The binder covered a mixed surface on a DUF2442 domain-containing protein from Acidimicrobiales: an exposed strand edge, a neighbouring helical patch with aromatic and charged side chains, and part of the proline-rich C-terminal region.

Target sequence: MDASRPPQAVEVQARQPFKLWIRFDDGVSGIVDLAEWSTRGVFTAWSDVSFFRTAHVRPYGAIAWGQDDALELDPTSMYMDLTGKSFEDLHPKPWPDLVS

Starting binder, a 91-residue minibinder: MSRVRVDVYTNSRARAARIPDPDDPDGYWVEVIVLRPDGREIIVRVKVKDPYAEVYVRVLPDGTVTVLVNGRPVKVRVVEEGNVTVVYAEV

Predicted starting complex, target first:
Amino acid sequence: MDASRPPQAVEVQARQPFKLWIRFDDGVSGIVDLAEWSTRGVFTAWSDVSFFRTAHVRPYGAIAWGQDDALELDPTSMYMDLTGKSFEDLHPKPWPDLVS
Amino acid sequence: MSRVRVDVYTNSRARAARIPDPDDPDGYWVEVIVLRPDGREIIVRVKVKDPYAEVYVRVLPDGTVTVLVNGRPVKVRVVEEGNVTVVYAEV
């Protein structure tokens, strides 16, 4: 059994402040609080509430903001937070140097 | 349609994003922000020109950062300022 395929978001709702409700294609869903990240790097764009409200799912399951998808968030870390799964649970052979 | 995939292998908390490079219409930045349990912050910035590139970032418990793009290690440049480490890579 191969359970290592990337998680794909299928629904997202922006909730104030800095929260997302997310549902994934395997039925996992929940609230992720992004406030800690909103003061860091590219995520400072979230301080614009109107921009944060544009959260939407792209066809390949990423979460994006803005009309031109100006910021796109990889959902894997949020899935790990919601499920307690590790990176290795999702990608058992992610590095070439692990193959001798 | 375009996709840059980023995974972080660490016991730290991380978020990863892709943004277009405003100075290069064919390029994208992948930015990974890692918050370590000891309060240190690592910012990894990877420039890629392939929207389907798989970008993997591994941060070991000692803070060592390795970046793979499409399964191959890429060279990184590290800049440290206080509790923030910035790691750059370009493919």
């Amino acid at each position: 059994m191969d359970a290592s395929r990337p998680p794909q978001a299928v629904e997202v709702q922006a909730r104030q402040p800095f929260k997302l409700w997310i549902r994934f294609d395997d039925g996992v869903s929940g609230i992720v609080d992004l406030a800690e990240w909103s003061t860091r790097g590219v995520f400072t764009a979230w301080s614009d509430v109107s921009f944060f409200r544009t959260a939407h799912v792209r066809p390949y399951g990423a979460i994006a903001w803005g009309q031109d998808d100006a910021l796109e968030l990889d959902p894997t870390s949020m899935y790990m937070d919601l499920t307690g799964k590790s990176f290795e649970d999702l990608h058992p052979k992610p590095w070439p140097d692990l193959v001798s | 349609m375009s996709r840059v995939r980023v995974d972080v292998y660490t016991n730290s908390r991380a978020r990863a994003a892709r943004i277009p490079d405003p100075d290069d219409p064919d390029g994208y930045w992948v930015e990974v922000i890692v918050l370590r349990p000891d309060g240190r912050e690592i910012i990894v910035r990877v420039k890629v020109k392939d929207p389907y590139a798989e970008v993997y970032v591994r941060v070991l418990p000692d803070g060592t950062v390795t970046v793979l793009v499409n399964g191959r290690p890429v060279k990184v440049r590290v800049v440290e300022e206080g509790n923030v480490t910035v790691v750059y890579a370009e493919v």

In the starting model, the binder's second strand paired with the target backbone at E72 and D74. Beside it, binder side chains rested on target W37, V42 and F43, while others reached target F87, E88 and W95. Every structure here, and every gain, loss or tie, came from computation rather than measurement. Each mutant was built on the best design so far, called the baseline, and all edits refer to binder positions.

## Mutant 1: E31K+L35F

Binder E31 touched target V42 and hydrogen-bonded to its backbone, and binder L35 lay against target E36, W37 and R40. For the E31K+L35F variant, the predicted affinity declined.

F35 kept the same neighbours. K31 still touched target V42 but lost the hydrogen bond, a plausible cost, since lysine cannot accept one as glutamate does. The bond from binder R5 to target H91 also disappeared. Neither edit was kept.

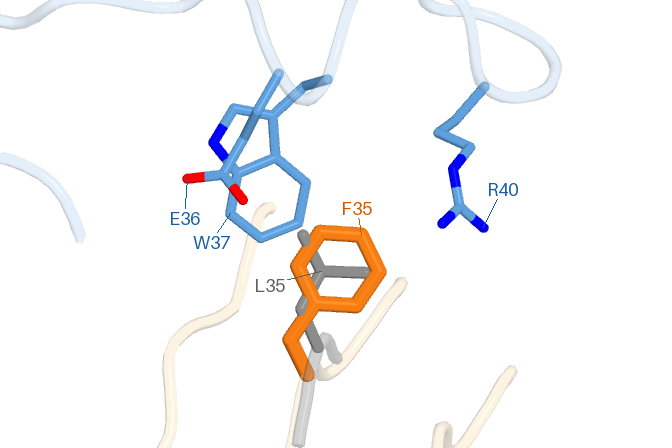
Close-up of L35F with target E36, W37 and R40, showing the old side chain in gray, the new one in orange and the target's residues in blue. In every panel, a dashed line is a polar contact in that particular model; only those that persist from model to model count as bonds in the text.

## Mutant 2: R13Q+A17N+R58E

Binder R13 formed a salt bridge with target E36 and leaned on W37. Binder A17 sat against target F43, and binder R58 against target W95. With these edits in place, the binder was predicted to underperform the baseline by a wide margin.

The complex could not be modelled reliably, so the new contacts were unknown. Losing the salt bridge or crowding target F43 with a polar amide might have contributed. The baseline stayed.

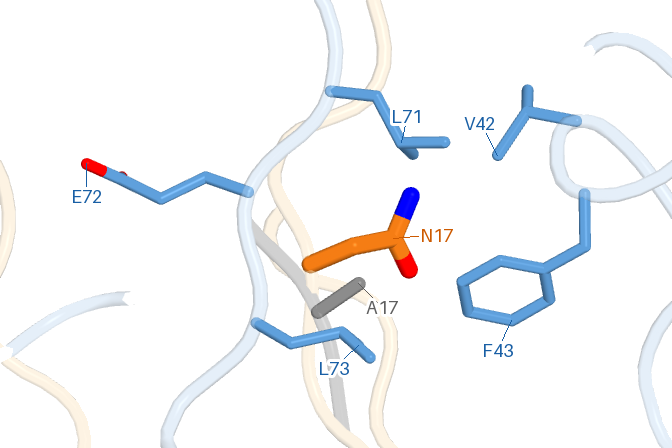
Close-up of A17N with target V42, F43, L71, E72 and L73.

## Mutant 3: A17S+E41D

Binder A17 touched target F43, and binder E41 was paired with target R40. In terms of predicted binding, A17S+E41D was neither a gain nor a loss.

S17 still met target F43, and D41 kept the salt bridge, so a small side chain and a negative charge apparently sufficed at these positions. The bond from binder R5 to target H91 vanished again, suggesting it mattered little. The edits were not carried forward.

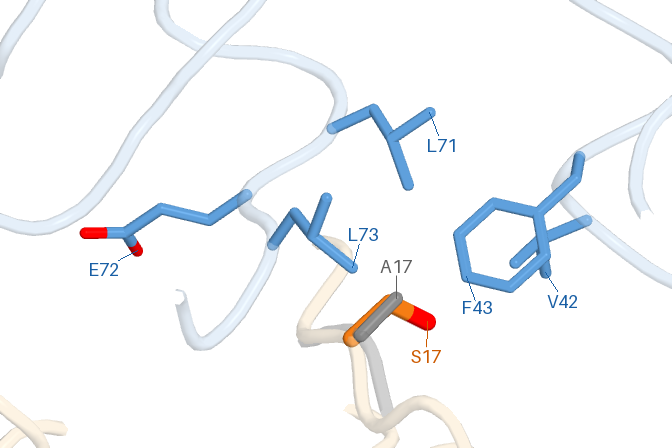
Close-up of A17S with target V42, F43, L71, E72 and L73.

## Mutant 4: R13D+I33H

Binder R13 bridged to target E36 and touched W37, while binder I33 nestled among target W37, R40 and F43. R13D+I33H likely made a poorer binder than the baseline, by prediction.

D13 still touched target W37 but put a negative charge near E36 and D81, probably turning attraction into repulsion. The more polar H33 kept the aromatic neighbours and lost target R40. Binder E31 also lost its bond to target V42. Both edits were dropped.

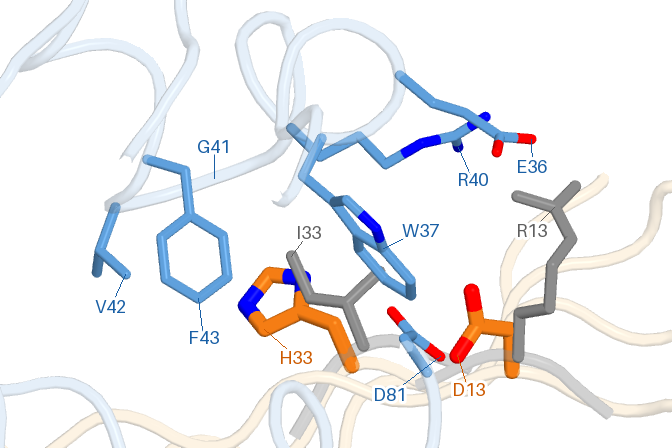
Close-up of I33H and R13D with target E36, W37, R40, F43 and D81.

## Mutant 5: I19M+G71W

Binder I19 lay against target V42 and L71, and binder G71 had no lasting contact. Introduced into the baseline, I19M+G71W produced no net change in predicted binding.

M19 kept target V42 but lost L71. Binder W71 reached target P96, and binder P73 picked up target L98. These peripheral gains may have offset the loss, or neither may have mattered much. The baseline was unchanged.

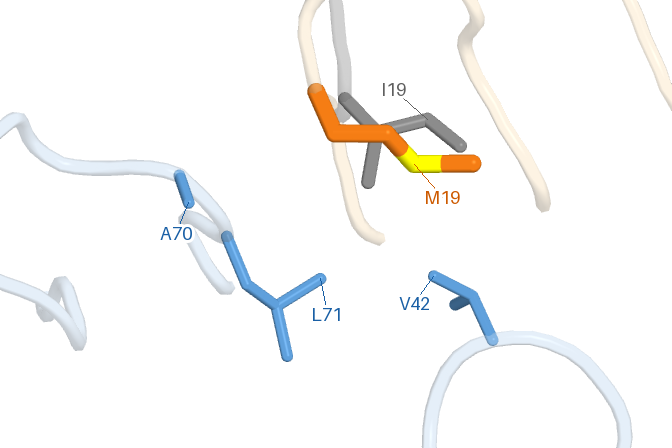
Close-up of I19M with target V42, A70 and L71.

## Mutant 6: L35F+R45Q

Binder L35 rested on target E36, W37 and R40, and binder R45 only grazed target V42. Against the baseline, the L35F+R45Q variant lost on predicted affinity.

F35 again gained no new partners, Q45 made no lasting contact, and binder R5 and D7 let go of target H91 and F87, respectively. Both mutants carrying L35F had fallen behind, hinting that the ring fitted less well than leucine, though it was never tested alone. Neither edit was retained.

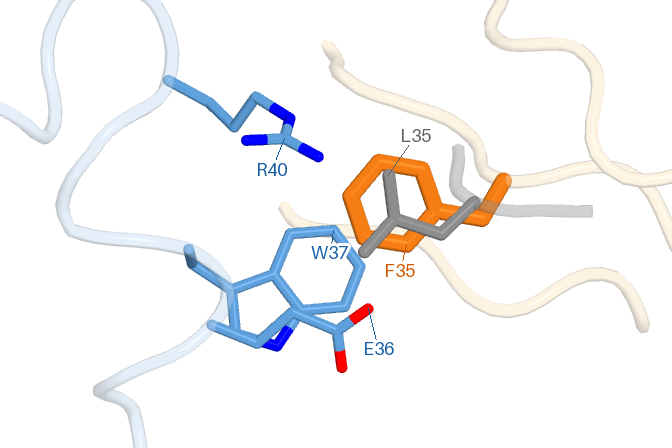
Close-up of L35F with target E36, W37 and R40.

## Mutant 7: D7I+A16Q

Binder D7 touched target F87 and lay near the like charge of target D74. Binder A16 made a backbone-to-backbone hydrogen bond with that same aspartate. For the D7I+A16Q variant, the computed affinity fell.

I7 removed the charge conflict but made no stable contact. Q16 touched and hydrogen-bonded to target D74, though the backbone pairing was no longer seen, and binder R5 lost target H91. A disturbed strand pairing may have outweighed the charge relief. The edits were discarded.

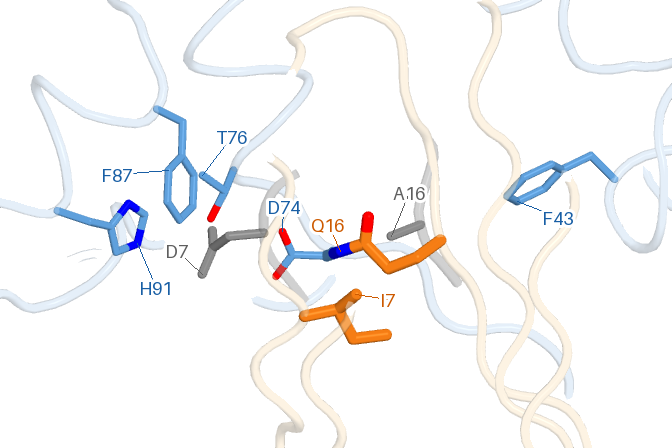
Close-up of A16Q and D7I with target F43, D74, T76, F87 and H91.

## Mutant 8: E41K+L68I

Binder E41 formed a salt bridge with target R40, and binder L68 touched target P96. With E41K+L68I in place, the binder was predicted to perform far below the baseline.

No trustworthy binding arrangement emerged. Lysine facing target R40 would replace attraction with repulsion, a reading consistent with the tolerance of aspartate in mutant 3, but L68I could not be cleared. The baseline stood.

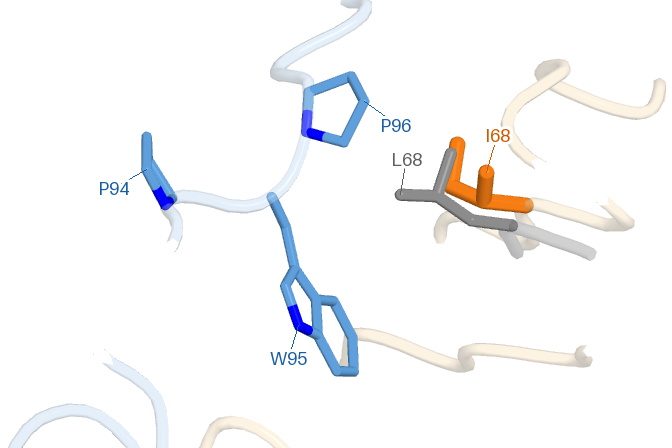
Close-up of L68I with target P94, W95 and P96.

## Mutant 9: R3P+V4L

Binder R3 lay against target Y60, and binder V4 had no lasting contact. In terms of predicted binding, R3P+V4L was an improvement over the baseline.

P3 kept target Y60, while the longer L4 reached target E72, L73 and D74. Leucine probably added burial along the paired strand, and proline may have stiffened the binder's N-terminal loop. The gain came despite binder R5 losing target H91 and binder L68 losing target P96. Both edits entered the baseline.

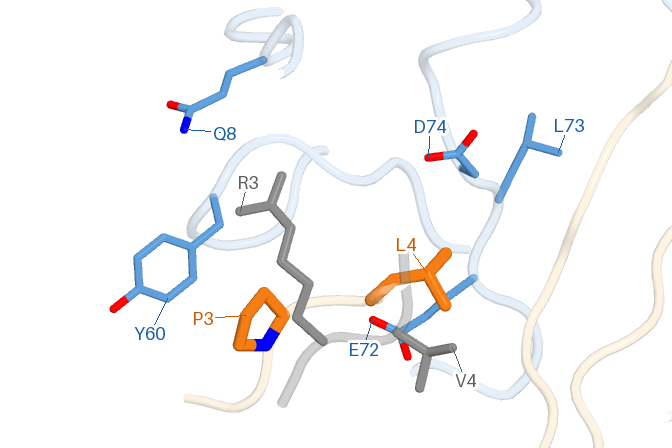
Close-up of V4L and R3P with target Y60, E72, L73 and D74.

## Mutant 10: N11D+A17I+R18Q

Binder N11 had no lasting contact, and binder A17 touched target F43. Binder R18 held target E72 through both backbone pairing and a salt bridge. The prediction marked N11D+A17I+R18Q as likely a much poorer binder than the baseline.

Its placement on the target was too uncertain to read contacts from. Glutamine could not have kept the salt bridge, and isoleucine may have been too large beside target F43, as suspected for asparagine in mutant 2. None of the edits was kept.

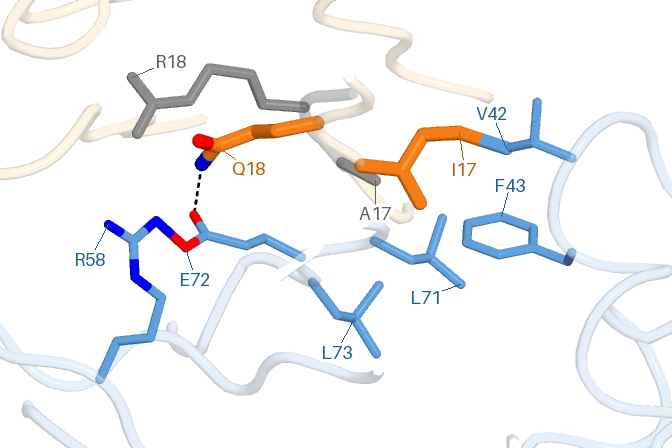
Close-up of A17I and R18Q with target V42, F43, R58, L71, E72 and L73.

## Mutant 11: L4I+A16M+P73R

Binder L4 covered target E72, L73 and D74, binder A16 paired with the backbone of target D74, and binder P73 had no regular partner. Introduced into the baseline, these edits produced a predicted loss in binding.

I4 lost the leucine's contacts, and R73 found none. M16 kept the backbone bond and added packing against target D74, while binder R15 gained contacts with target L73 and the S77 backbone. Position 4 was the likeliest cause, since isoleucine, like the original valine, branches near the backbone and failed to engage. The baseline was retained.

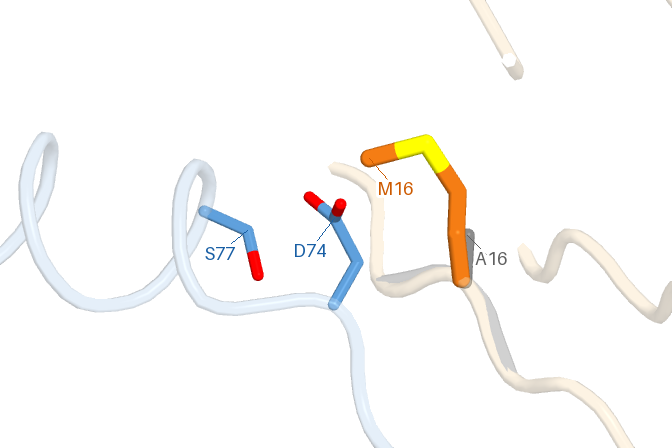
Close-up of A16M with target D74 and S77.

## Mutant 12: D7N+N11H+R13K

In this baseline, binder D7 hydrogen-bonded to target H91, binder N11 had no steady partner, and binder R13 engaged target E36 and W37. Against the baseline, the D7N+N11H+R13K variant won on predicted affinity.

H11 settled against target F87 and hydrogen-bonded to E88, and K13 preserved the arginine's contacts. N7 only brushed target H91 but removed a negative charge from the vicinity of target D74. Binder R15 lost touch with target L34. The histidine's contacts and the charge relief were both plausible contributors, and the whole set was carried forward.

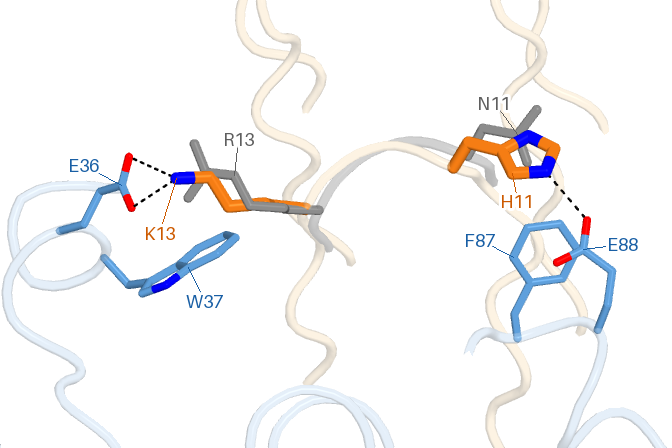
Close-up of R13K and N11H with target E36, W37, F87 and E88.

## Mutant 13: M1L+R15L+Y56W

Binder M1 touched target R58, and binder Y56 touched target W95. Binder R15 lay across target W37 and F43, hydrogen-bonded to S77 and formed a salt bridge with D81. For the M1L+R15L+Y56W variant, the modelled affinity declined.

L1 added target P59, and W56 spread over target F87, P94, W95 and P96. L15 kept the aromatic contacts and added target W46 and L73, but gave up the polar links. That loss may have outweighed all the extra packing. The edits were set aside.

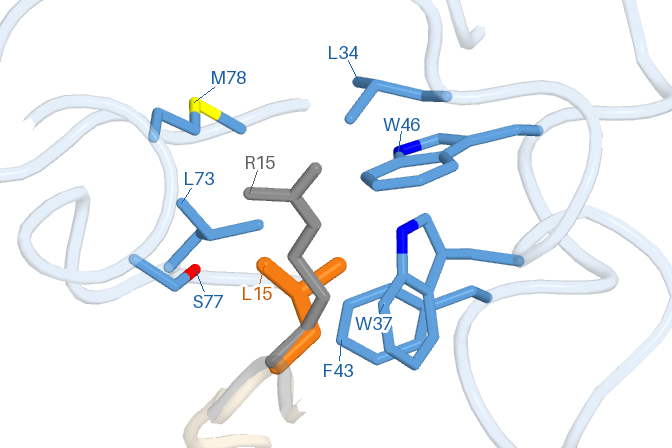
Close-up of R15L with target W37, F43, W46, L73 and S77.

## Mutant 14: M1L+R15L

Binder M1 again started against target R58, and binder R15 against target W37, F43, S77 and D81. With M1L+R15L in place, the binder was predicted to underperform the baseline.

L15 made the same hydrophobic contacts as before, L1 only skimmed target R58 and Y60, and binder V6 lost target D74. The decline therefore did not require Y56W, and the missing polar links at position 15 remained the leading explanation. Nothing was carried forward.

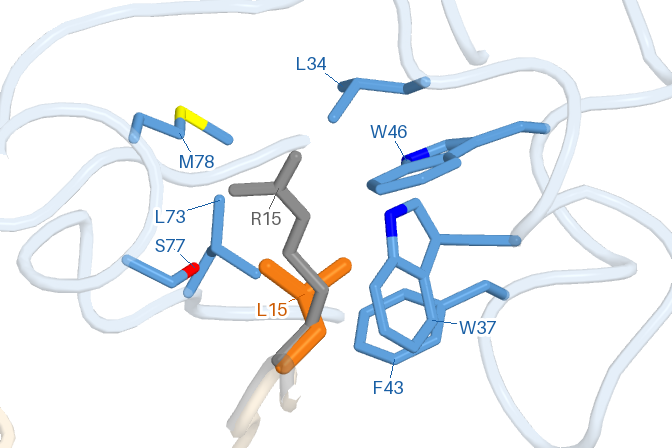
Close-up of R15L with target W37, F43, W46, L73 and S77.

## Mutant 15: R15I+T64S

Binder R15 joined packing against target W37 and F43 with bonds to S77 and D81, whereas binder T64 had no lasting contact. In terms of predicted binding, R15I+T64S was a step backward.

I15 touched target W37, F43 and L73 but could make neither polar bond. S64 stayed out of contact, which pointed more directly at the loss of the arginine. The baseline was kept.

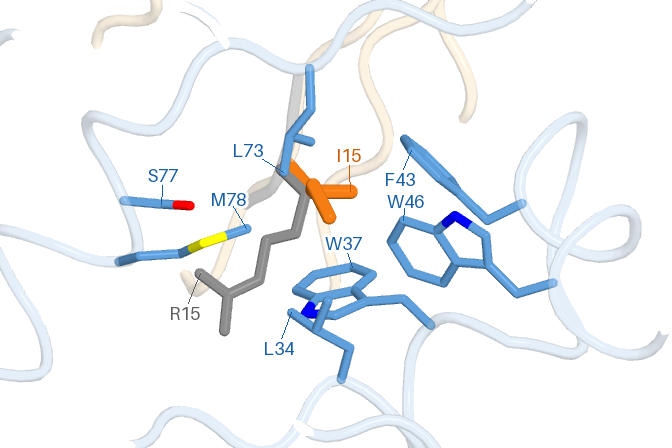
Close-up of R15I with target W37, F43, L73 and S77.

## Mutant 16: A14S+R15H+E31D

The backbone of binder A14 hydrogen-bonded to target S77, binder R15 engaged target W37, F43, S77 and D81, and binder E31 bonded to the backbone of target V42. As modelled, A14S+R15H+E31D was likely a weaker binder than the baseline.

S14 kept its bond. H15 touched target L34, W37, F43 and M78 and still bonded to S77, but lacked the D81 salt bridge. The shorter D31 touched target V42 without its hydrogen bond, and contacts near the binder's N-terminus shifted. Either missing polar link could have mattered. The edits were dropped.

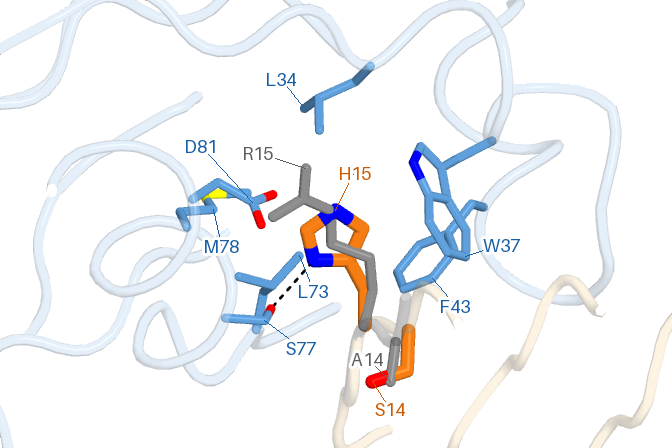
Close-up of R15H and A14S with target L34, W37, F43, S77, M78 and D81.

## Mutant 17: R15L+L35K

Binder R15 spanned target W37, F43, S77 and D81, and binder L35 rested on target E36, W37 and R40. Introduced into the baseline, R15L+L35K produced a large predicted loss in binding.

L15 again traded polar links for packing. K35 touched target W37 and gained a salt bridge and a backbone bond with E36, but lost R40. The drop exceeded those of the other R15L mutants, suggesting that lysine added a cost, perhaps by replacing hydrophobic cover with a positive charge near target R40. The baseline held.

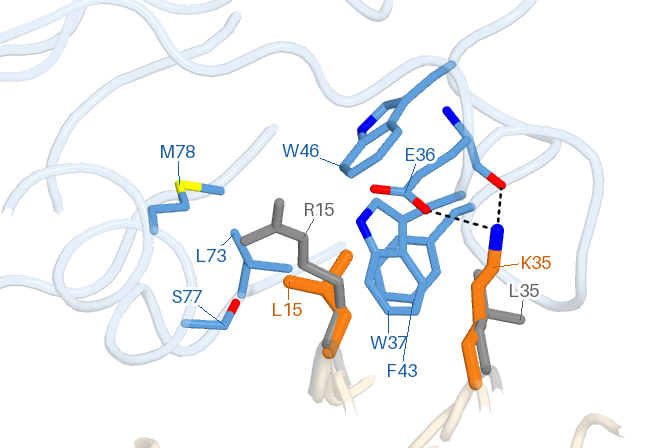
Close-up of R15L and L35K with target E36, W37, F43, W46, L73 and S77.

## Mutant 18: Y56W+T66N

Binder Y56 and T66 both touched target W95. Against the baseline, the Y56W+T66N variant came out ahead on predicted affinity.

W56 contacted target F87, H91 and W95, and N66 stayed against target W95. Binder Y9 gained target P94, while binder A14 lost its bond to target S77. The larger indole probably filled this aromatic patch better, a benefit that R15L may have masked in mutant 13, though T66N could also have contributed. Both edits were kept.

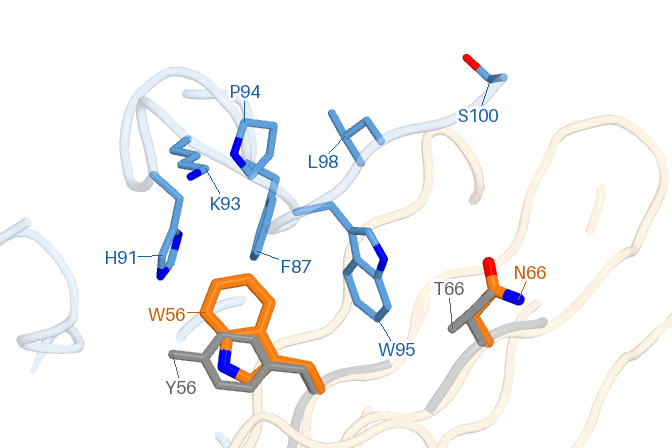
Close-up of Y56W and T66N with target F87, H91, P94 and W95.

## The final design

Mutant 18 was the best overall, carrying R3P+V4L+D7N+N11H+R13K+Y56W+T66N. It was predicted to bind far better than the starting design, and its interface was modelled with confidence.

Final sequence: MSPLRVNVYTHSKARAARIPDPDDPDGYWVEVIVLRPDGREIIVRVKVKDPYAEVWVRVLPDGTVNVLVNGRPVKVRVVEEGNVTVVYAEV

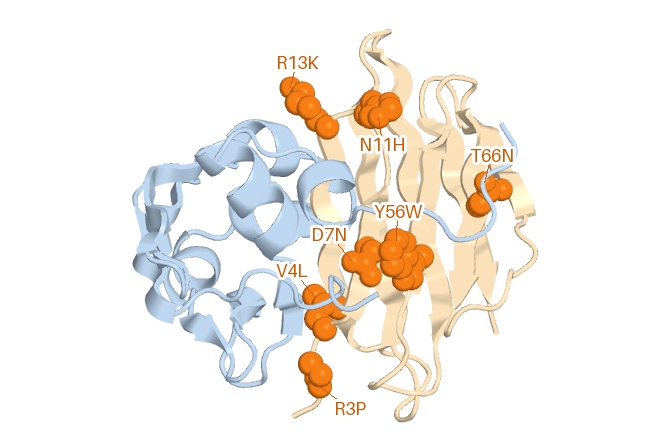
The whole final complex, with the target in pale blue, the binder in pale orange and the side chains that differ from the start as orange spheres.

## What this target wants

The predictions favored a binder strand paired with target E72 and D74 through positions 18 and 16, with arginine at 18 adding a salt bridge. Next to it, they favored a small residue at 17 against target F43 and aliphatic side chains at 19, 33 and 35 over the V42, F43 and W37 patch. Arginine at 15 had the strongest support: every mutant replacing it lost the salt bridge to target D81 and was predicted to bind less well.

Around that core, the models favored lysine or arginine at binder 13 for target E36, an acid at 41 for target R40, and glutamate at 31 for the target V42 backbone. The predicted gains came at the edges, with leucine at 4 along the target strand, and asparagine at 7, histidine at 11 and tryptophan at 56 around target F87, E88, H91 and W95.

The predictions disfavored reversing the charge at binder 13 or 41, going larger than serine at 17, using valine or isoleucine at 4, placing phenylalanine or lysine at 35, and trading the polar bonds at 15 for more hydrophobic contact. Because the edits always came in groups, each of these preferences remained an inference.